The target, a flavin reductase like domain-containing protein from Alphaproteobacteria: MVPDQMFKQALSRLAAGVSIVSTAHNGERRGVTATAVCSVSAAPPTILVCVNTATGTCQMIKEAGHFAVNLLAEHHQPVAEVFAGRGGLQGDERFGHGDWIRGEERGLPILSSALAALECRVDQAVEAGTHIVFFGIIESAYFDENPPLIFHGGRFHVLPMANAA

The starting design, an 87-residue minibinder: SSEDVDEIIEMAEEILRQVEENGSADEEAVQELFEAIYDEFGAMDIHIFTPLENELYKAVQEFFEAGSADGKAAAMRKVIEALKKLR

A model of the two together, with the target as the first chain:
Amino acid sequence: MVPDQMFKQALSRLAAGVSIVSTAHNGERRGVTATAVCSVSAAPPTILVCVNTATGTCQMIKEAGHFAVNLLAEHHQPVAEVFAGRGGLQGDERFGHGDWIRGEERGLPILSSALAALECRVDQAVEAGTHIVFFGIIESAYFDENPPLIFHGGRFHVLPMANAA
Amino acid sequence: SSEDVDEIIEMAEEILRQVEENGSADEEAVQELFEAIYDEFGAMDIHIFTPLENELYKAVQEFFEAGSADGKAAAMRKVIEALKKLR
């Protein structure tokens, strides 16, 4: 297997959009910033997310059987950092940052003005080392017109826009 | 840096002492510790973690979730041990 530092160096080169994976169960909310998000299938409409088993978010998704994927806009960077751990906030306290509404399908936490927010029910949960891969059937979607937030080389970036209307 | 990690260890040791002596730790001190860990090591699921970094964050989560002083003390000892290996 590759050494740890080679693994980190290699994967830091994998440019990705930034998401917050969110869920709710028994009146509590959890969420975590993540980049391991992938479109899987159009029929049924399926997305996957990889969530670290060390997170309370992972445990709550397992219990709730549902999650939302909030694709972040560039202006969401401060929210992304809070949900990644900046400020030391945990659990429901993170939701004091960002403008969160209840989704229509399941009442899941949905981030306003996200590029897209997807409410999903868990179809499969596959343990993969430090993470669970959650396959979600997309039940509803919300959209907004905003430039995306990108992560690459250990940093947040924005796309250069050649022509802004 | 190893100097920054040593400072984080001192912060964690103070929190452990508070839990052992008082049954709880100052909430702002705990948030300060967790922010310092984030600043040094980054975030799970957006930064790439080694197995040892993953164990550190697992222990941090155990501390947050623990319902008793004994559980919090045990978790903080794990935080300190992981930090020492990462130094």

The binder's loop at 43–50 lies across target strand residues T33, H131, F151 and F156 and reaches a target helix bearing F7, K8 and L11. Binder helix 2 meets the target loop around R86, while helix 3 runs past target K8, N52 and A54.

All structures and effects on binding here come from computation, not experiment. Each mutant is made from the template, the best design so far, and its edits are carried forward only if it becomes the new template.

Binder loop residue I46 touches target T33, A34, T35, A84, F151 and F156, and F64 in helix 3 meets target Q90. What is the expected binding outcome of I46->V with F64->I?

Result: Probably unchanged binding. The smaller valine keeps only target T33 and F151, while I64 still reaches target Q90. The lost contacts seem dispensable in this setting.

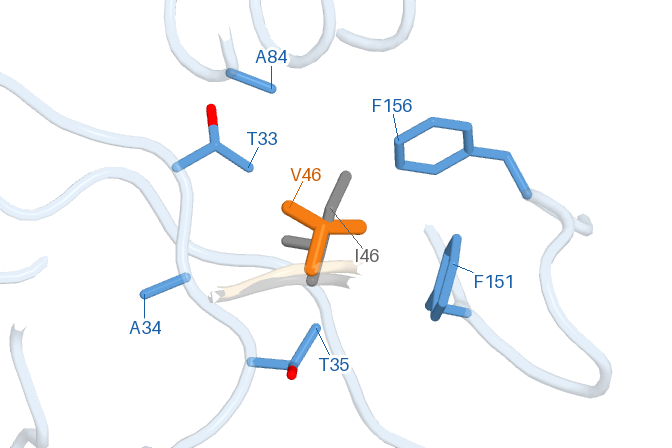
I46->V near target T33, F151 and F156, with the old side chain gray, the new one orange and target residues blue. Each close-up shows one of several predicted models, with close polar atoms joined by dashes; the text follows the consensus of the predictions, so the two can differ.

Beside I46, binder D45 hydrogen-bonds to target T35, N52 and H131. Which better describes the D45->T, I46->L mutant: a stronger binder than the template, or a weaker one?

Result: A stronger binder, by prediction, and the new template. T45 trades those bonds for one to the target T33 backbone and touches target V32 and A84. L46 keeps most of isoleucine's partners, and binder Y38 and Y57 gain contacts. Either edit could be responsible.

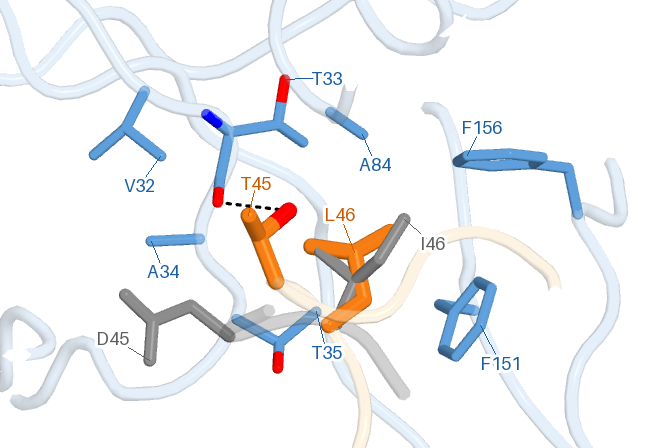
I46->L and D45->T among target V32, T33, A84, F151 and F156.

Binder Q31 in helix 2 grazes target G87, and L46 rests on target T33, A34, T35, F151 and F156. Compared with the template, does Q31->Y with L46->V improve binding?

Result: No, predicted binding declines. Y31 settles against target G87, but V46 holds only target T33 and F151, and binder D39 loses its salt bridge to target R86. Valine is tolerated in the first mutant, so the lost bridge may matter more.

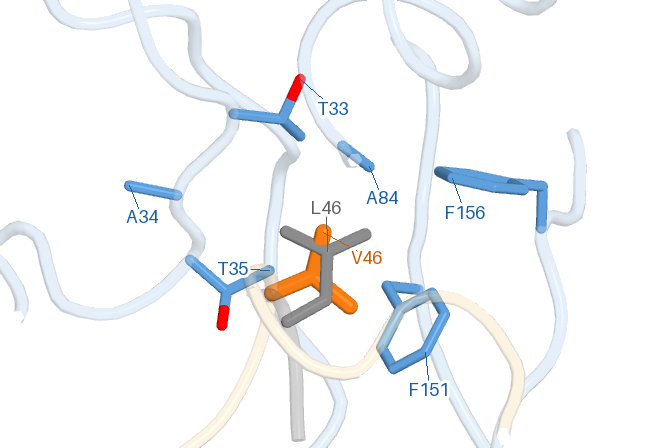
L46->V near target T33, F151 and F156.

In the binder loop, I48 touches target F7 and L11, and F49 skims target N52 and H131. Y57 in helix 3 meets target N52, A54 and T55. What is the expected outcome of I48->W, F49->H and Y57->Q?

Result: Probably unchanged binding. W48 keeps its hydrophobic partners and adds a backbone hydrogen bond to target K8, while H49 and Q57 contribute little contact. Gains and losses may cancel.

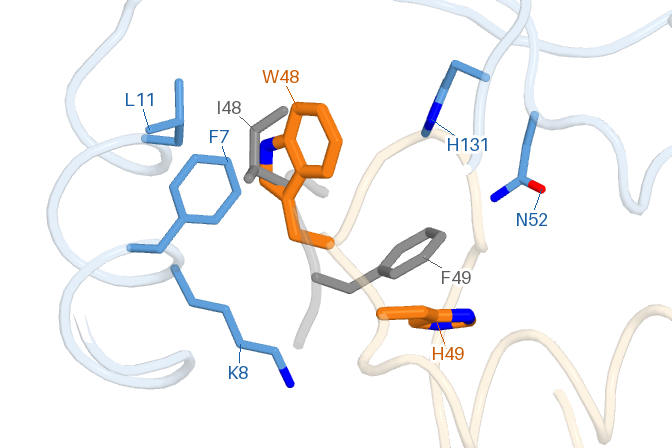
I48->W and F49->H with target F7, K8, L11, N52 and H131.

Binder Q31 and F34 in helix 2 brush target G87 and G88 respectively, and T45 bonds to the target T33 backbone. Do Q31->R, F34->V and T45->D make a stronger binder or a weaker one?

Result: A stronger binder is predicted, and it becomes the template. D45 regains hydrogen bonds to target H131 and the N52 backbone, V34 fits against target G88, and R31 hovers near target E93. Since an earlier gain comes with removing D45, the helix edits may contribute, though neither is isolated.

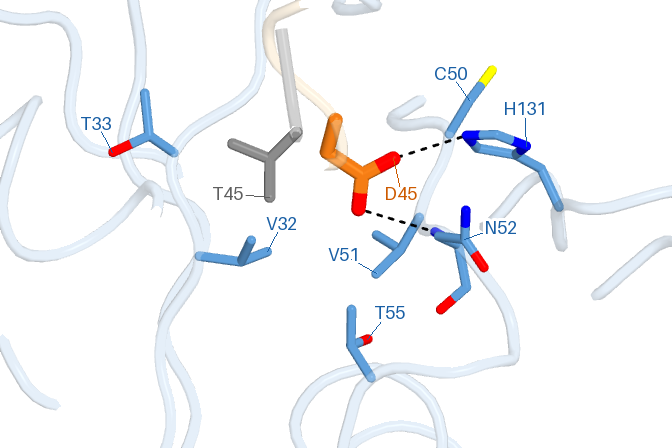
T45->D among target T33, V51, N52 and H131.

Binder E35 in helix 2 pairs with target R86 and bonds to the G87 backbone, while L46 touches target T33, F151 and F156. Does E35->D with L46->A improve on the template's binding?

Result: No, computed binding is on a par. D35 keeps only the backbone bond, and A46 just grazes target H131. The binder shifts, and new contacts from its R31, Y38 and T50 may compensate.

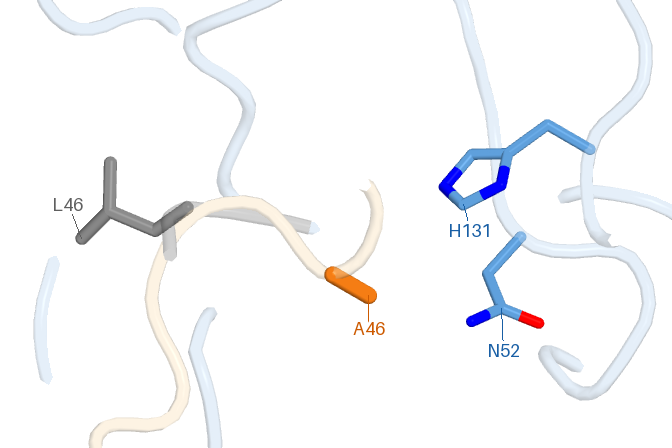
L46->A near target N52 and H131, with the old binder laid onto the new pose.

Binder R31 lies loosely by target G87, G88, L89 and E93, and E53 in helix 3 forms a salt bridge with target K8. What is expected from R31->Q with E53->R?

Result: Probably greatly diminished binding, and no reliable bound structure emerges. Glutamine at 31 serves in earlier templates, so suspicion falls on R53, which would set a positive charge against target K8.

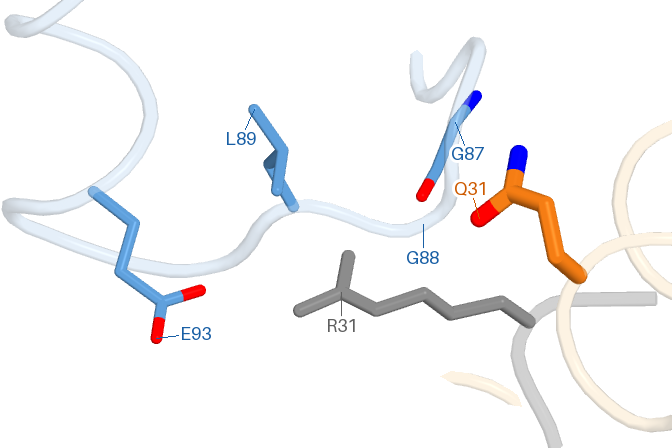
R31->Q with target G87, G88, L89 and E93.

Binder D39 in helix 2 pairs with target R86, I48 touches target F7, K8 and L11, and F64 meets target Q90. Is the D39->P, I48->Y, F64->D mutant stronger or weaker than the template?

Result: Far weaker, by prediction. Y48 adds a hydrogen bond to the target L11 backbone and D64 keeps its partner, but P39 loses the salt bridge and the binder shifts. Proline, which may also distort the helix, is a plausible culprit.

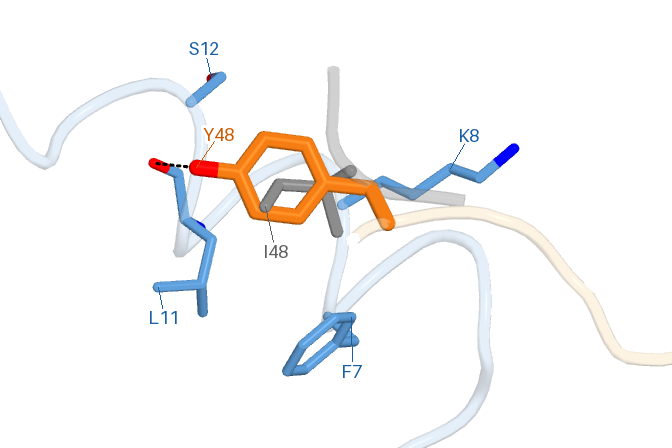
I48->Y beside target F7, K8, L11 and S12.

Binder D39 bridges to target R86, and K58 in helix 3 leans on target A54. Does D39->M with K58->E improve binding?

Result: No, modelled binding declines sharply. E58 still touches target A54, whereas the uncharged M39 hardly reaches target R86. The missing salt bridge is a likely cause, although the charge reversal at 58 could contribute.

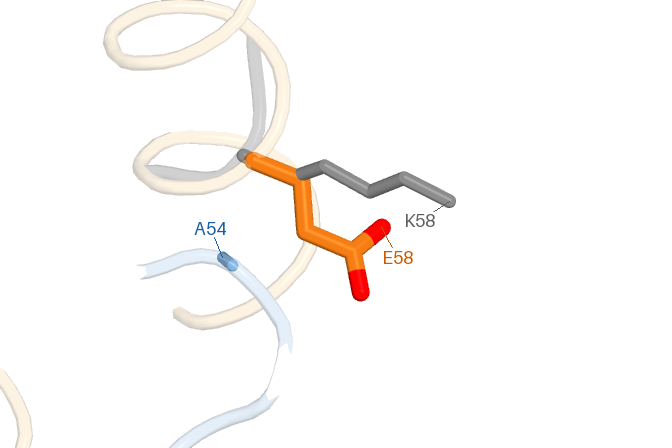
K58->E beside target A54.

Binder Y38 in helix 2 lies against target G85 and R86. In helix 3, N54 hydrogen-bonds to target N52 and touches T130, and K58 meets target A54. What is the expected outcome of Y38->E, N54->Q and K58->V?

Result: Probably much diminished binding. The mutant cannot be placed with confidence, so its contacts are unknown. Losing the aromatic ring or lengthening the hydrogen-bonding side chain could each spoil the fit.

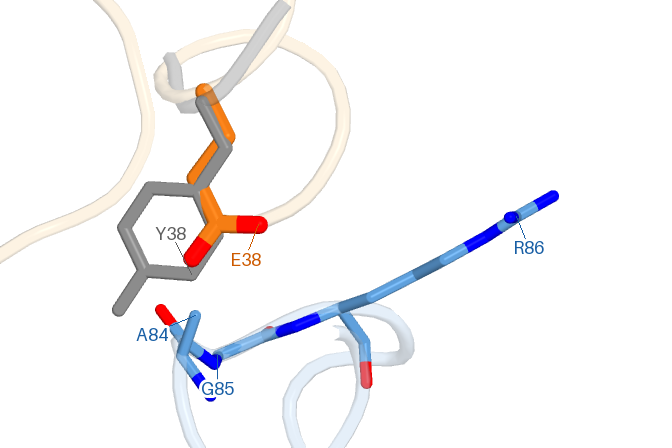
Y38->E with target A84, G85 and R86.

In the binder loop, H47 touches target F151 and T50 touches target D4. Do H47->L and T50->K give a stronger binder or a weaker one?

Result: A far weaker one is predicted, with no dependable placement. Lysine might seem suited to target D4, but target K8 is also nearby and could repel it. Losing the histidine ring may matter too.

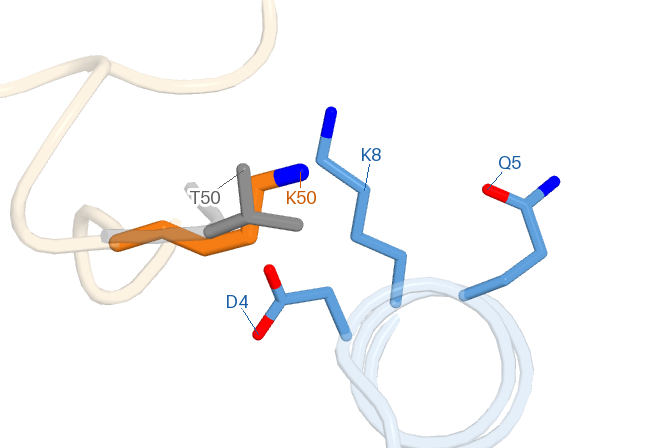
T50->K near target D4, Q5 and K8.

Binder R31 skirts the target loop around G88, and loop residue A43 sits against target A84. Does R31->H with A43->I improve binding over the template?

Result: No, predicted binding declines. H31 makes only glancing contact, and I43 leaves target A84 to brush F151. Binder D45 moves onto target A84, while M44 loses target N52, A54 and T55. Extra bulk at 43 may rearrange the loop.

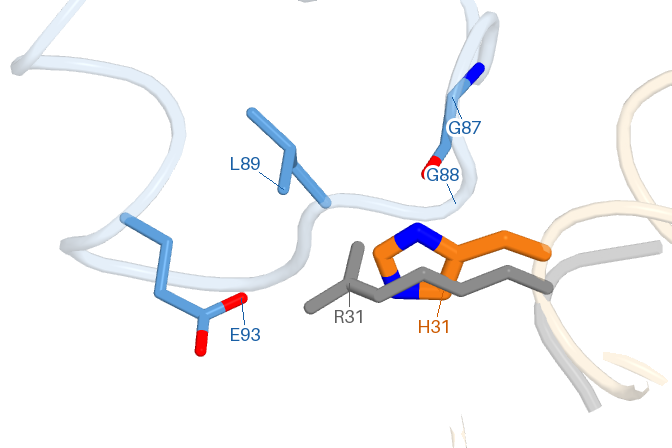
R31->H with target G87, G88, L89 and E93.

Binder D39 pairs with target R86, and F64 rests on target Q90. What binding outcome is expected of D39->S with F64->R?

Result: Probably a large loss, and the bound arrangement is uncertain. Serine cannot replace the charge at 39, which fits the other substitutions there, but arginine at 64 may share the blame.

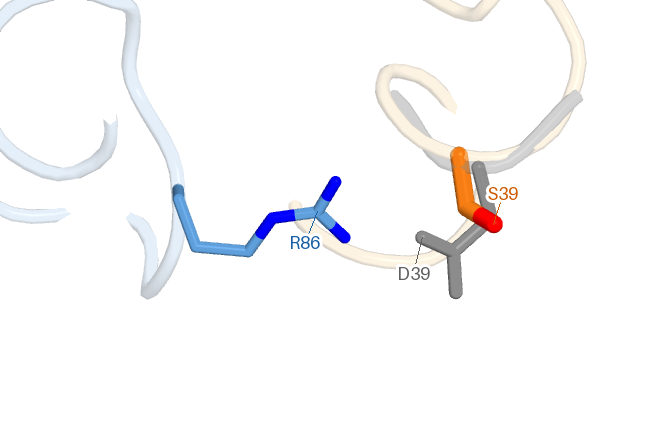
D39->S near target R86, with the mutant laid onto the template's pose.

Binder loop residue M44 covers target N52, A54 and T55, E53 pairs with target K8, and N54 bonds to target N52. Is the M44->A, E53->S, N54->E mutant stronger or weaker than the template?

Result: Much weaker, as computed, with no trustworthy complex. The edits remove a long nonpolar side chain and alter two polar anchors together, so their effects cannot be separated.

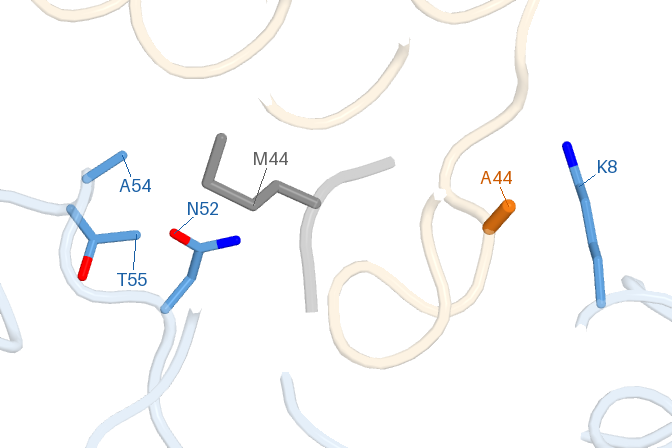
M44->A near target N52, A54 and T55, with the mutant laid onto the template's pose.

Binder E35 engages target R86 and the G87 backbone, and M44 spans target N52, A54 and T55. Does E35->S with M44->P improve binding?

Result: Yes, predicted binding improves, and this mutant becomes the template. S35 gives up the salt bridge but keeps the backbone bond and nestles against target G87. P44 touches only target N52. Binder R31 gains target G88 and L89, and T50 gains target K8. Serine may let helix 2 sit closer, or proline may stiffen the loop.

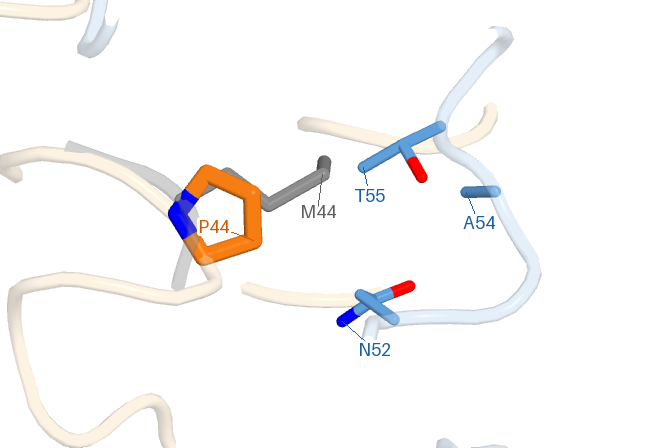
M44->P beside target N52, A54 and T55.

Binder A43 touches target A84, and E53 bridges to target K8. What is the expected outcome of A43->L with E53->I?

Result: Probably severely diminished binding, without a credible bound structure. Leucine may crowd the loop, and isoleucine cannot pair with lysine. Both readings agree with earlier mutants.

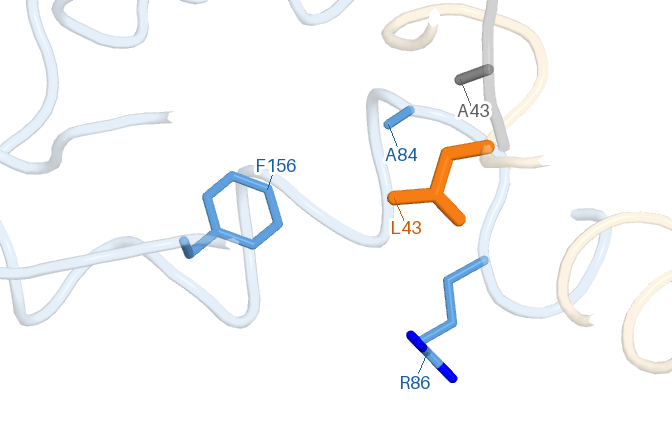
A43->L near target A84, R86 and F156.

Binder I48 lies on target F7, K8 and L11, and E53 pairs with that same lysine. Do I48->Q and E53->N make a stronger binder or a weaker one?

Result: A far weaker one, by prediction. Q48 touches target K8 and F151 but abandons F7 and L11, and N53 finds no lasting partner. Losing hydrophobic contact, charge pairing or both probably loosens the hold on this target helix.

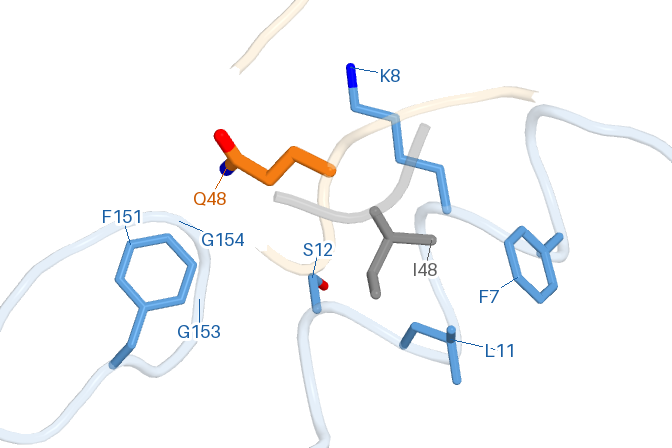
I48->Q among target F7, K8, L11 and F151.

Binder R31 now touches target G88 and L89 and forms a salt bridge with target E93. D39 pairs with target R86, and A43 meets target A84. Do R31->E, D39->G and A43->E improve binding?

Result: No, computed binding falls steeply. E43 still touches target A84, but both salt bridges vanish and binder S35 loses target G87. Helix 2 seems to lose its grip, perhaps made worse by a flexible glycine and by an acid near target E93.

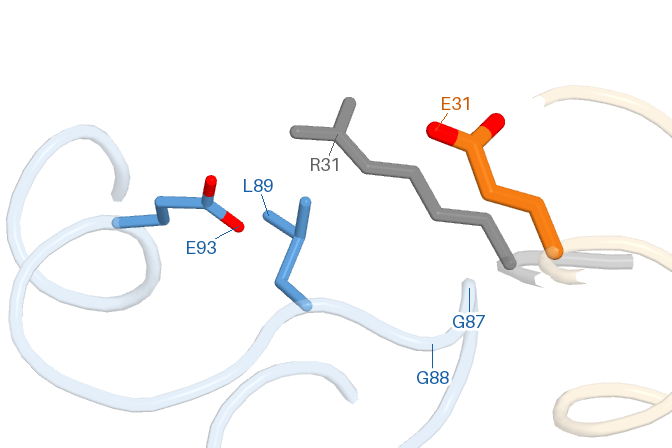
R31->E with target G87, G88, L89 and E93.

The best design overall is the template produced by E35->S and M44->P: SSEDVDEIIEMAEEILRQVEENGSADEEAVRELVSAIYDEFGAPDLHIFTPLENELYKAVQEFFEAGSADGKAAAMRKVIEALKKLR

It differs from the start by Q31->R, F34->V, E35->S, M44->P and I46->L. It is predicted to bind far better than the start, and its interface is modelled with confidence.

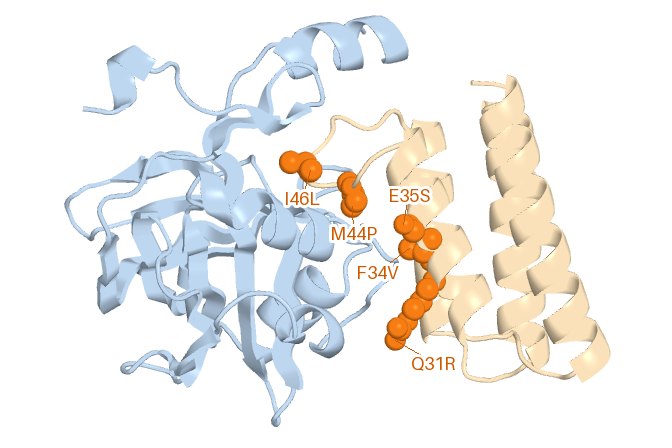
The final complex, with the target pale blue, the binder pale orange and side chains that differ from the start as orange spheres.

What does this target want from a binder?

The predictions favor acidic side chains at binder 39 and 53, facing target R86 and K8. Every mutant that replaces either fares far worse, though always alongside other edits. Along the target loop at 85–89, they favor binder R31 reaching toward target E93, compact V34 and S35 against the glycines, and aromatic Y38.

In the binder loop, the favored combination is a small A43, proline at 44, D45 hydrogen-bonding to target N52 and H131, H47 against target F151, and a hydrophobic residue at 48 for target F7 and L11. Binder L46 fits against target F151 and F156, although smaller residues there are sometimes tolerated, as is threonine at 45. In helix 3, N54 supplies another hydrogen bond to target N52.

The predictions argue most consistently against removing either acid and against enlarging binder residue 43. More tentatively, they discourage glutamine at 48, lysine at 50, a charge at 64, and replacing binder Y38, H47, N54 or K58.